Biochemist: How does a nanobody grip a surface where positively charged lysines sit among greasy tryptophan, leucine and methionine side chains? That is the problem posed by this GyrI-like small molecule binding domain-containing protein from Bacillaceae.

The target sequence is: MQTKVITDDHRKIHKEIYGEKPGPVRIQRIPKLKYVAQEMNTKYRMDWAGRPEPVDQQWIVWKIVNQLKHITKTRIDYKFKLMPHEIIWHEKNNNLARTTQLMQVPDCITDEMFEEAQRNAAKNLKEQIPETKLITAEPVLCAQKLHIGHYRESNATLLEVIQFAEDQGYQIKESHREIYLTPAMKCHDPSTWKTIVSVELE

The starting nanobody is: QVQLQESGGGLVQAGGSLRLSCAASGSIDNDYIATWYRQAPGKQREWVATMFDEDDIYYASSVEGRFTLSRDNAKNTVYLQMNSLKPEDTAVYYCNLWDGRDDYWGQGTQVTVSS

Structural biologist: Every structure and every effect on binding here is a computational prediction, not a measurement. Numbering runs sequentially along each chain, without an antibody scheme. At the start, the binder's CDR1 meets target Trp62, Lys63 and Gln67, and its CDR2 aspartates pair with target Lys69, Lys73 and Lys79. CDR3 lies against target Trp59, while framework Tyr37 and Trp47 touch target Met185.

Biochemist: Taking that as the reference, is the mutant with I33N and G100R a worse binder?

Structural biologist: Yes, it is predicted to bind far worse, with no reliable placement on the target. In the reference, CDR1 Ile33 rests on target Trp62, and CDR3 Gly100 hydrogen-bonds to target Trp59, backbone to backbone. Asparagine offers less greasy surface and arginine may crowd that close approach, so either could be responsible.

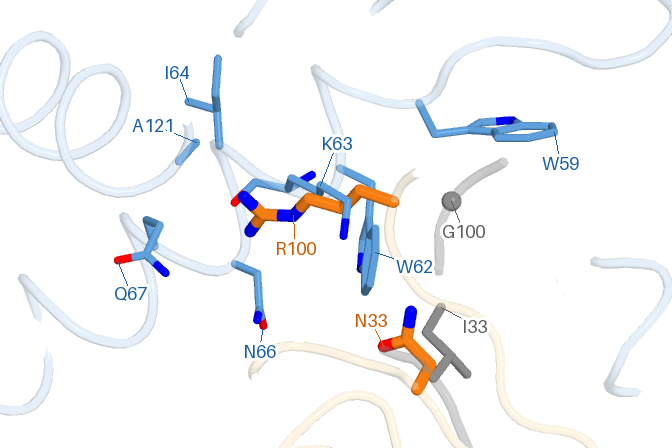
G100R and I33N are overlaid on the reference pose near target Trp59, Trp62 and Lys63, with old side chains gray, new ones orange and target residues blue. In every panel, a dashed line is a polar contact in that particular model; a bond that most other predictions lack is treated as absent in the text.

Biochemist: Is binding impaired by F52I with D103L?

Structural biologist: Not at all; predicted binding is enhanced, and this becomes the reference. In CDR2, Ile52 keeps phenylalanine's contact with target Leu82 but gives up target Met185. In CDR3, Asp103 has no persistent partner, whereas leucine reaches target Trp48. That added hydrophobic contact may help, though the substitutions share the credit.

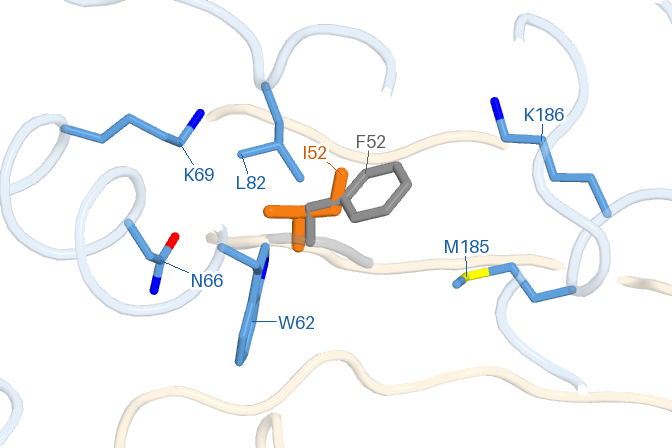
F52I is shown near target Leu82 and Met185.

Biochemist: Do D53E and L103K tend to improve or spoil binding?

Structural biologist: They tend to spoil it in the prediction. CDR2 Glu53 keeps aspartate's salt bridge to target Lys69 and also reaches target Leu82, but Lys103 loses leucine's contact with target Trp48. The binder shifts, pulling its Asp31 off target Lys63 and its Ile52 off target Leu82. Preserving a charge pair does not guarantee the surrounding fit.

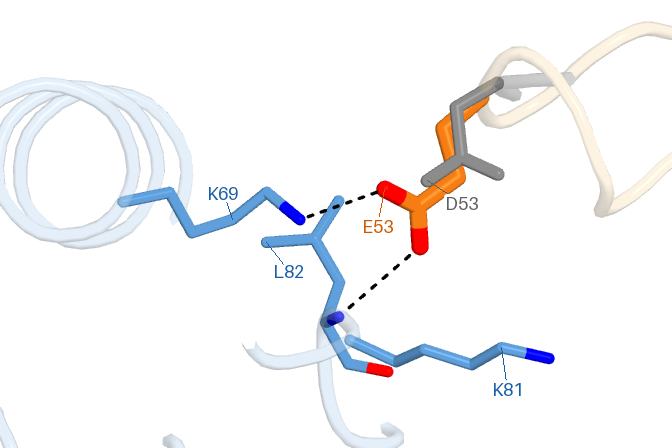
D53E is shown near target Lys69, Lys81 and Leu82, with the old binder overlaid on the new pose.

Biochemist: Is the binder improved by D56F and Y58R in CDR2?

Structural biologist: It appears not; predicted binding worsens sharply, and no credible pose emerges. Binder Asp56 normally pairs with target Lys69, lies against Lys81 and hydrogen-bonds to the Leu82 backbone. Phenylalanine can supply neither polar interaction. Binder Tyr58 only grazes target Lys81, and arginine there may be repelled by nearby lysines.

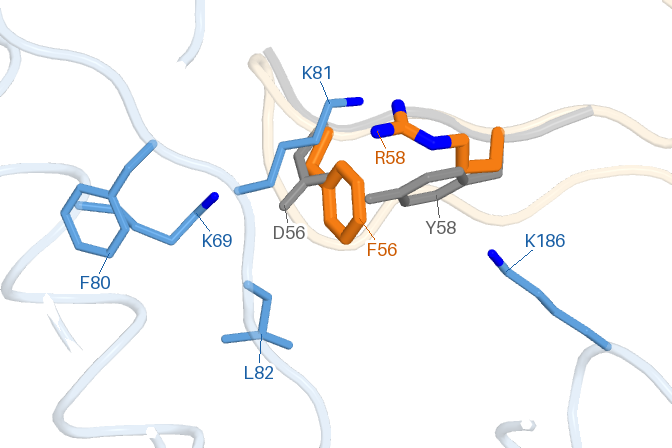
D56F and Y58R are overlaid on the reference pose near target Lys69, Lys81 and Lys186.

Biochemist: Would ordering D56W with D99Q give me a better binder?

Structural biologist: No, a much worse one is predicted, again without a dependable pose. Tryptophan removes the carboxylate serving target Lys69 and Leu82. CDR3 Asp99 bonds to target Lys63 through its backbone, which glutamine could also do, so I suspect position 56 more, although the lost charge at 99 may matter.

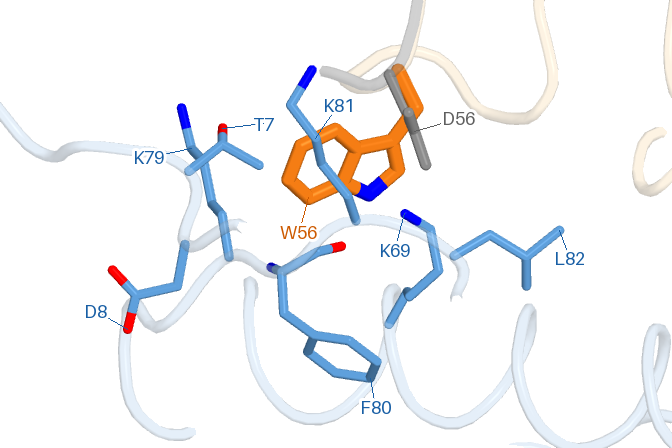
D56W is overlaid on the reference pose near target Lys69, Lys81 and Leu82.

Biochemist: Does the mutant with I57Y and Y58D bind worse than the reference?

Structural biologist: No, it is predicted to bind better, and both CDR2 substitutions carry forward. Tyr57 brushes target Lys81, where isoleucine has no lasting contact. Asp58 trades tyrosine's slight touch on that lysine for a salt bridge with target Lys186, a plausible source of the gain. Binder Asp55 also adds a backbone hydrogen bond to target Thr7.

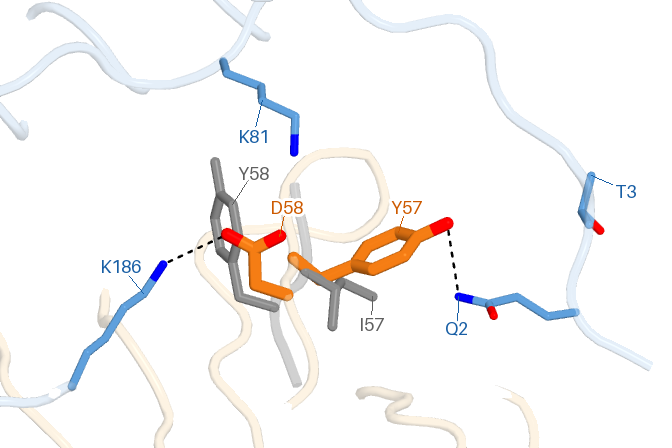
Y58D and I57Y are shown near target Gln2, Lys81 and Lys186.

Biochemist: Is binding impaired by D56Y with L103D?

Structural biologist: Yes, severely, according to the prediction. Tyr56 abandons aspartate's partners and lies on target Pro183. Asp103 exchanges leucine's packing on target Trp48 and Ala49 for a salt bridge with target Arg51. The pose moves, separating binder Tyr37 from target Met185 and binder Glu54 from target Lys73, and the new bridge apparently cannot compensate.

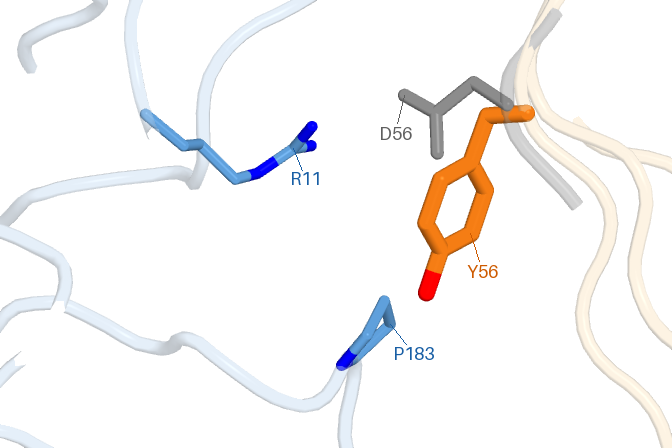
D56Y is shown near target Arg11 and Pro183, with the old binder overlaid on the new pose.

Biochemist: Do D31L and E54W tend to help or harm binding?

Structural biologist: They are predicted to harm it greatly. CDR1 Leu31 keeps the backbone bond to target Lys63 and packs against Lys63 and Asn124, but loses aspartate's hydrogen bond to target Gln67. CDR2 Trp54 forfeits glutamate's bridge to target Lys73 and finds no stable partner. The binder slides, and its Asp55 leaves target Lys79. Greasy side chains seem poor substitutes for these polar links.

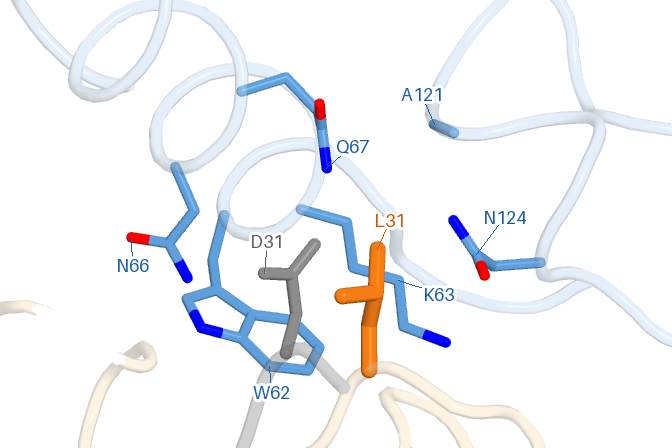
D31L is shown near target Lys63, Gln67 and Asn124.

Biochemist: Is the binder improved by D99E and L103Y in CDR3?

Structural biologist: It appears so; predicted binding improves, making this the reference. Glu99 retains the backbone bond to target Lys63, while Tyr103 lies against target Glu53 instead of leucine's Trp48 and Ala49. Binder Arg101 gains contact with target Trp59 as binder Trp98 loses it. These exchanges do not clearly explain the gain.

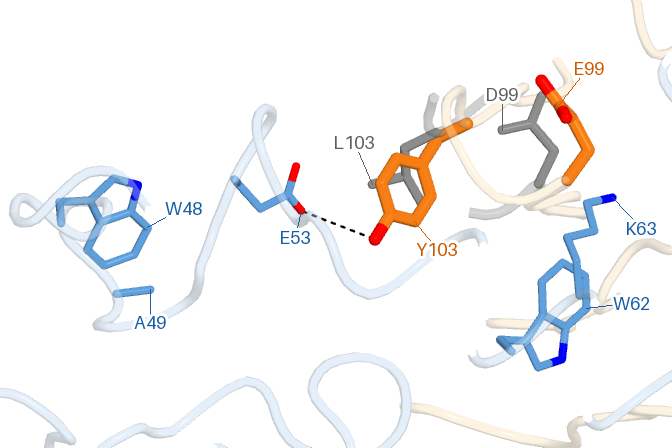
L103Y and D99E are shown near target Trp48, Glu53 and Lys63.

Biochemist: Would ordering E54D with G100I get me a better binder?

Structural biologist: No, a worse one is expected. The shorter Asp54 loses the bridge to target Lys73. Gly100 only skims target Trp59 and Trp62, whereas isoleucine packs against target Ile60, Lys63 and Leu125 and makes a backbone bond to Arg51. However, binder Trp98, Glu99 and Arg101 lose their contacts with target Trp62, Lys63 and Trp59, respectively. The added bulk may displace its neighbours.

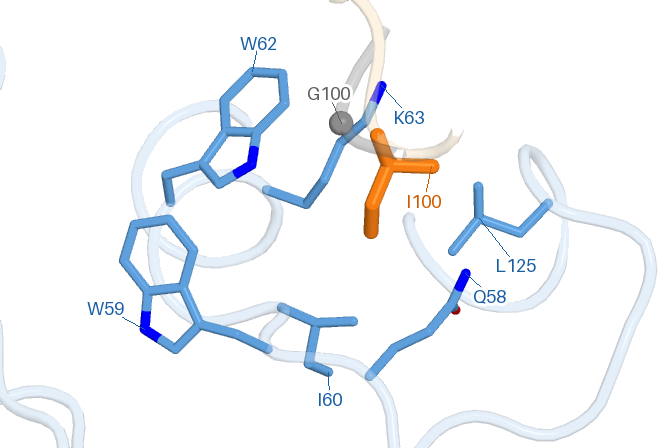
G100I is shown near target Trp59, Ile60, Lys63 and Leu125.

Biochemist: Is the binder worse after D53N and Y57T?

Structural biologist: Yes, it is predicted to bind worse. Neutral Asn53 replaces the salt bridge to target Lys69 with a hydrogen bond to target Asn66. Thr57 just brushes target Lys81, whereas tyrosine in the current reference rests on target Gln2. Either loss could outweigh the bridge that binder Asp56 gains to target Lys81.

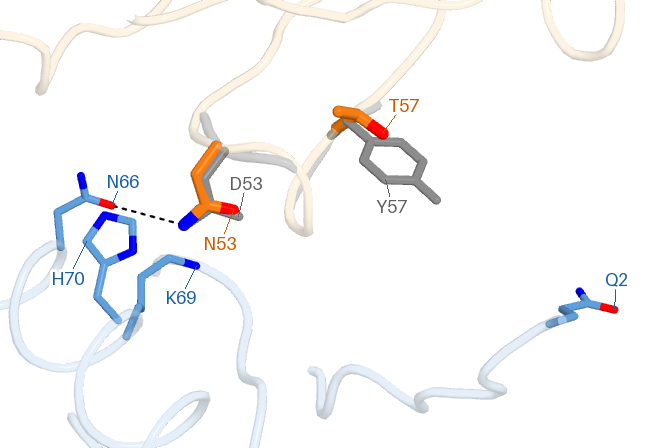
D53N and Y57T are shown near target Gln2, Asn66 and Lys69.

Biochemist: Is binding impaired by D31H with D56L?

Structural biologist: Yes, predicted binding is badly impaired, and the pose is uncertain. Binder Asp31 hydrogen-bonds to target Asn66 and Gln67 in the reference, an arrangement histidine may not reproduce. Leucine roughly resembles Asp56 in shape but cannot pair with target Lys69, hinting that avoiding a large ring there is not enough.

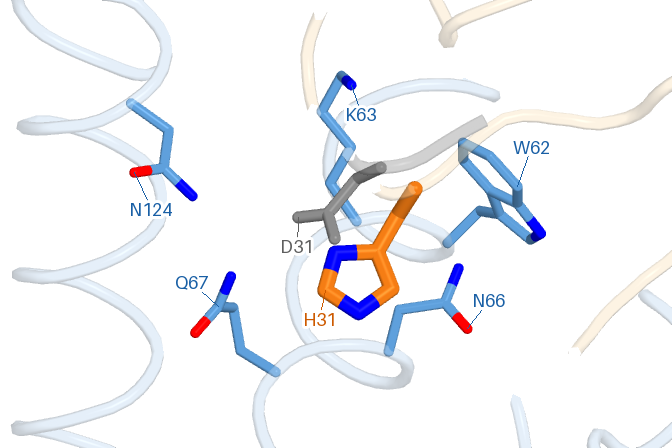
D31H is shown near target Lys63, Asn66 and Gln67.

Biochemist: Do D56I and D58Y tend to improve or spoil binding?

Structural biologist: The prediction is that they spoil it badly. Ile56 touches target Leu82 but loses the bond to its backbone and the bridge to target Lys69. Tyr58 gives up target Lys186 for Pro183. The binder shifts and its Tyr37 leaves target Met185, suggesting that these acids help hold it in register.

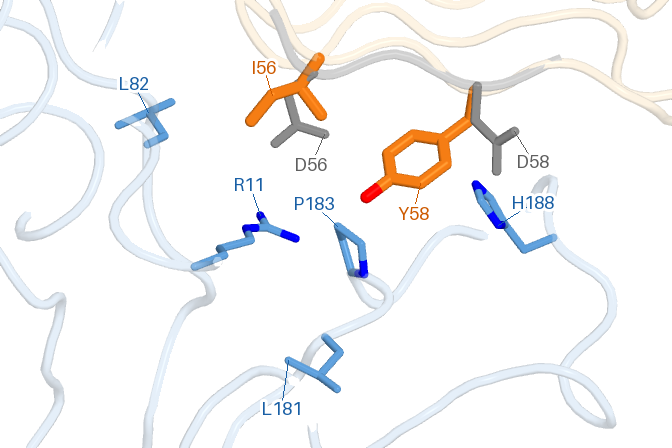
D56I and D58Y are shown near target Leu82 and Pro183, with the old binder overlaid on the new pose.

Biochemist: Is the binder improved by T50K and D58N?

Structural biologist: It appears not; predicted binding falls steeply, with no convincing placement. CDR2 Thr50 lightly touches target Met185, so lysine would bring a long, charged side chain to a greasy spot. Asn58 also removes the charge that pairs with target Lys186. Both make the binder more positive opposite a lysine-rich surface.

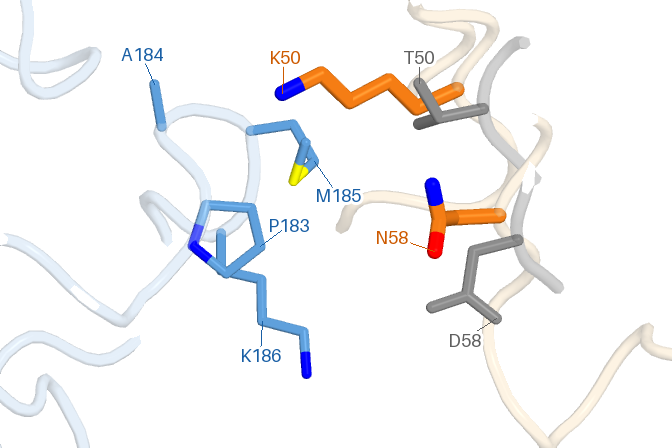
T50K and D58N are shown near target Met185 and Lys186.

Biochemist: Would ordering I33K with W98F give me a better binder?

Structural biologist: No, a far worse one is predicted. Lys33 still lies against target Trp62 and Met185, as isoleucine does, but placing a charge there is probably costly. The smaller Phe98 only grazes target Trp62, where tryptophan packs against it. Farther away, binder Asp56 loses its bond to the target Leu82 backbone.

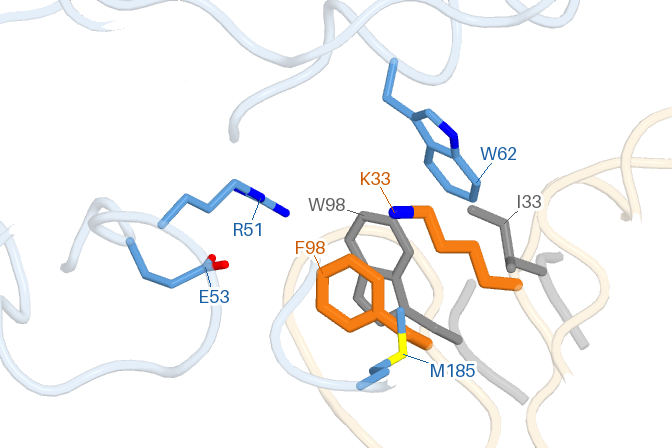
I33K and W98F are shown near target Trp62 and Met185.

Biochemist: Does the mutant with D55N and Y59R bind worse?

Structural biologist: Yes, far worse in the prediction. Asn55 keeps the backbone bond to target Thr7 and still touches target Lys79, but the salt bridges to Lys73 and Lys79 disappear. CDR2 Arg59 loses tyrosine's faint contact with target Gln2 and adds positive charge. Since asparagine nearly matches aspartate in shape, electrostatics is the likely explanation.

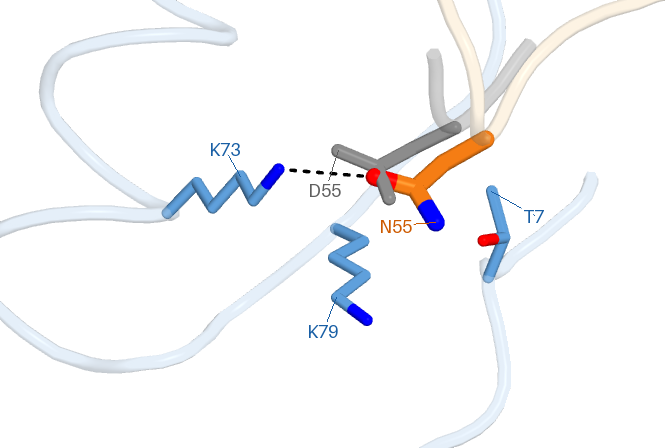
D55N is shown near target Thr7, Lys73 and Lys79.

Biochemist: Is binding impaired by D31S with D56I?

Structural biologist: Yes, it is predicted to be greatly impaired, with no trustworthy pose. Serine may be too short to replace Asp31's bonds to target Asn66 and Gln67. Isoleucine again removes the carboxylate facing target Lys69, so the serine's own effect is unclear.

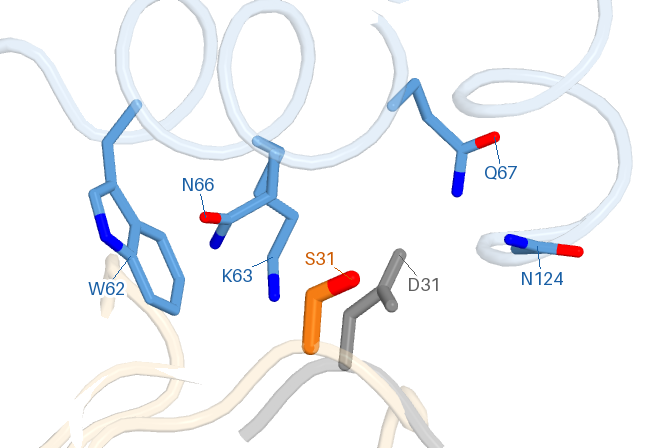
D31S is shown near target Lys63, Asn66 and Gln67.

Biochemist: Which design comes out best overall?

Structural biologist: The one carrying F52I, I57Y, Y58D, D99E and D103Y relative to the start. It is predicted to bind far better than the starting nanobody, with moderate confidence in the modelled interface.

Its sequence is: QVQLQESGGGLVQAGGSLRLSCAASGSIDNDYIATWYRQAPGKQREWVATMIDEDDYDYASSVEGRFTLSRDNAKNTVYLQMNSLKPEDTAVYYCNLWEGRDYYWGQGTQVTVSS

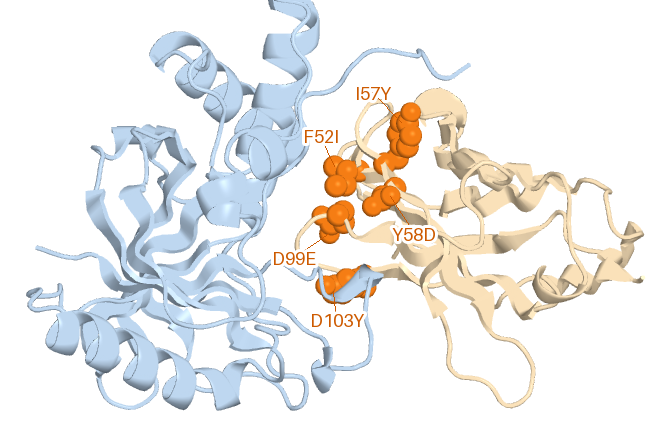
The whole final complex shows the target in pale blue, the binder in pale orange and side chains that differ from the start as orange spheres.

Biochemist: So what does this target want from a binder?

Structural biologist: The predictions favor an acidic CDR2: Asp53 and Asp56 for target Lys69, Glu54 for Lys73, Asp55 for Lys73 and Lys79, and Asp58 for Lys186. Asp56 has the strongest case, since every mutant placing a hydrophobic or aromatic residue there fares far worse, although each also carries another substitution. In CDR1, they favor keeping Asp29 by target Lys63 and Asp31 by target Asn66 and Gln67.

The greasy patches appear to suit binder Ile33 and Trp98 on target Trp62, Ile52 on target Leu82, and framework Tyr37 on target Met185. Binder Tyr57, Glu99 and Tyr103 belong to favored pairs, though their individual contributions are unresolved. The predictions argue against neutralizing or resizing the CDR2 acids, adding bulk at binder Gly100, or introducing positive charge beside the target's lysines and hydrophobic patches.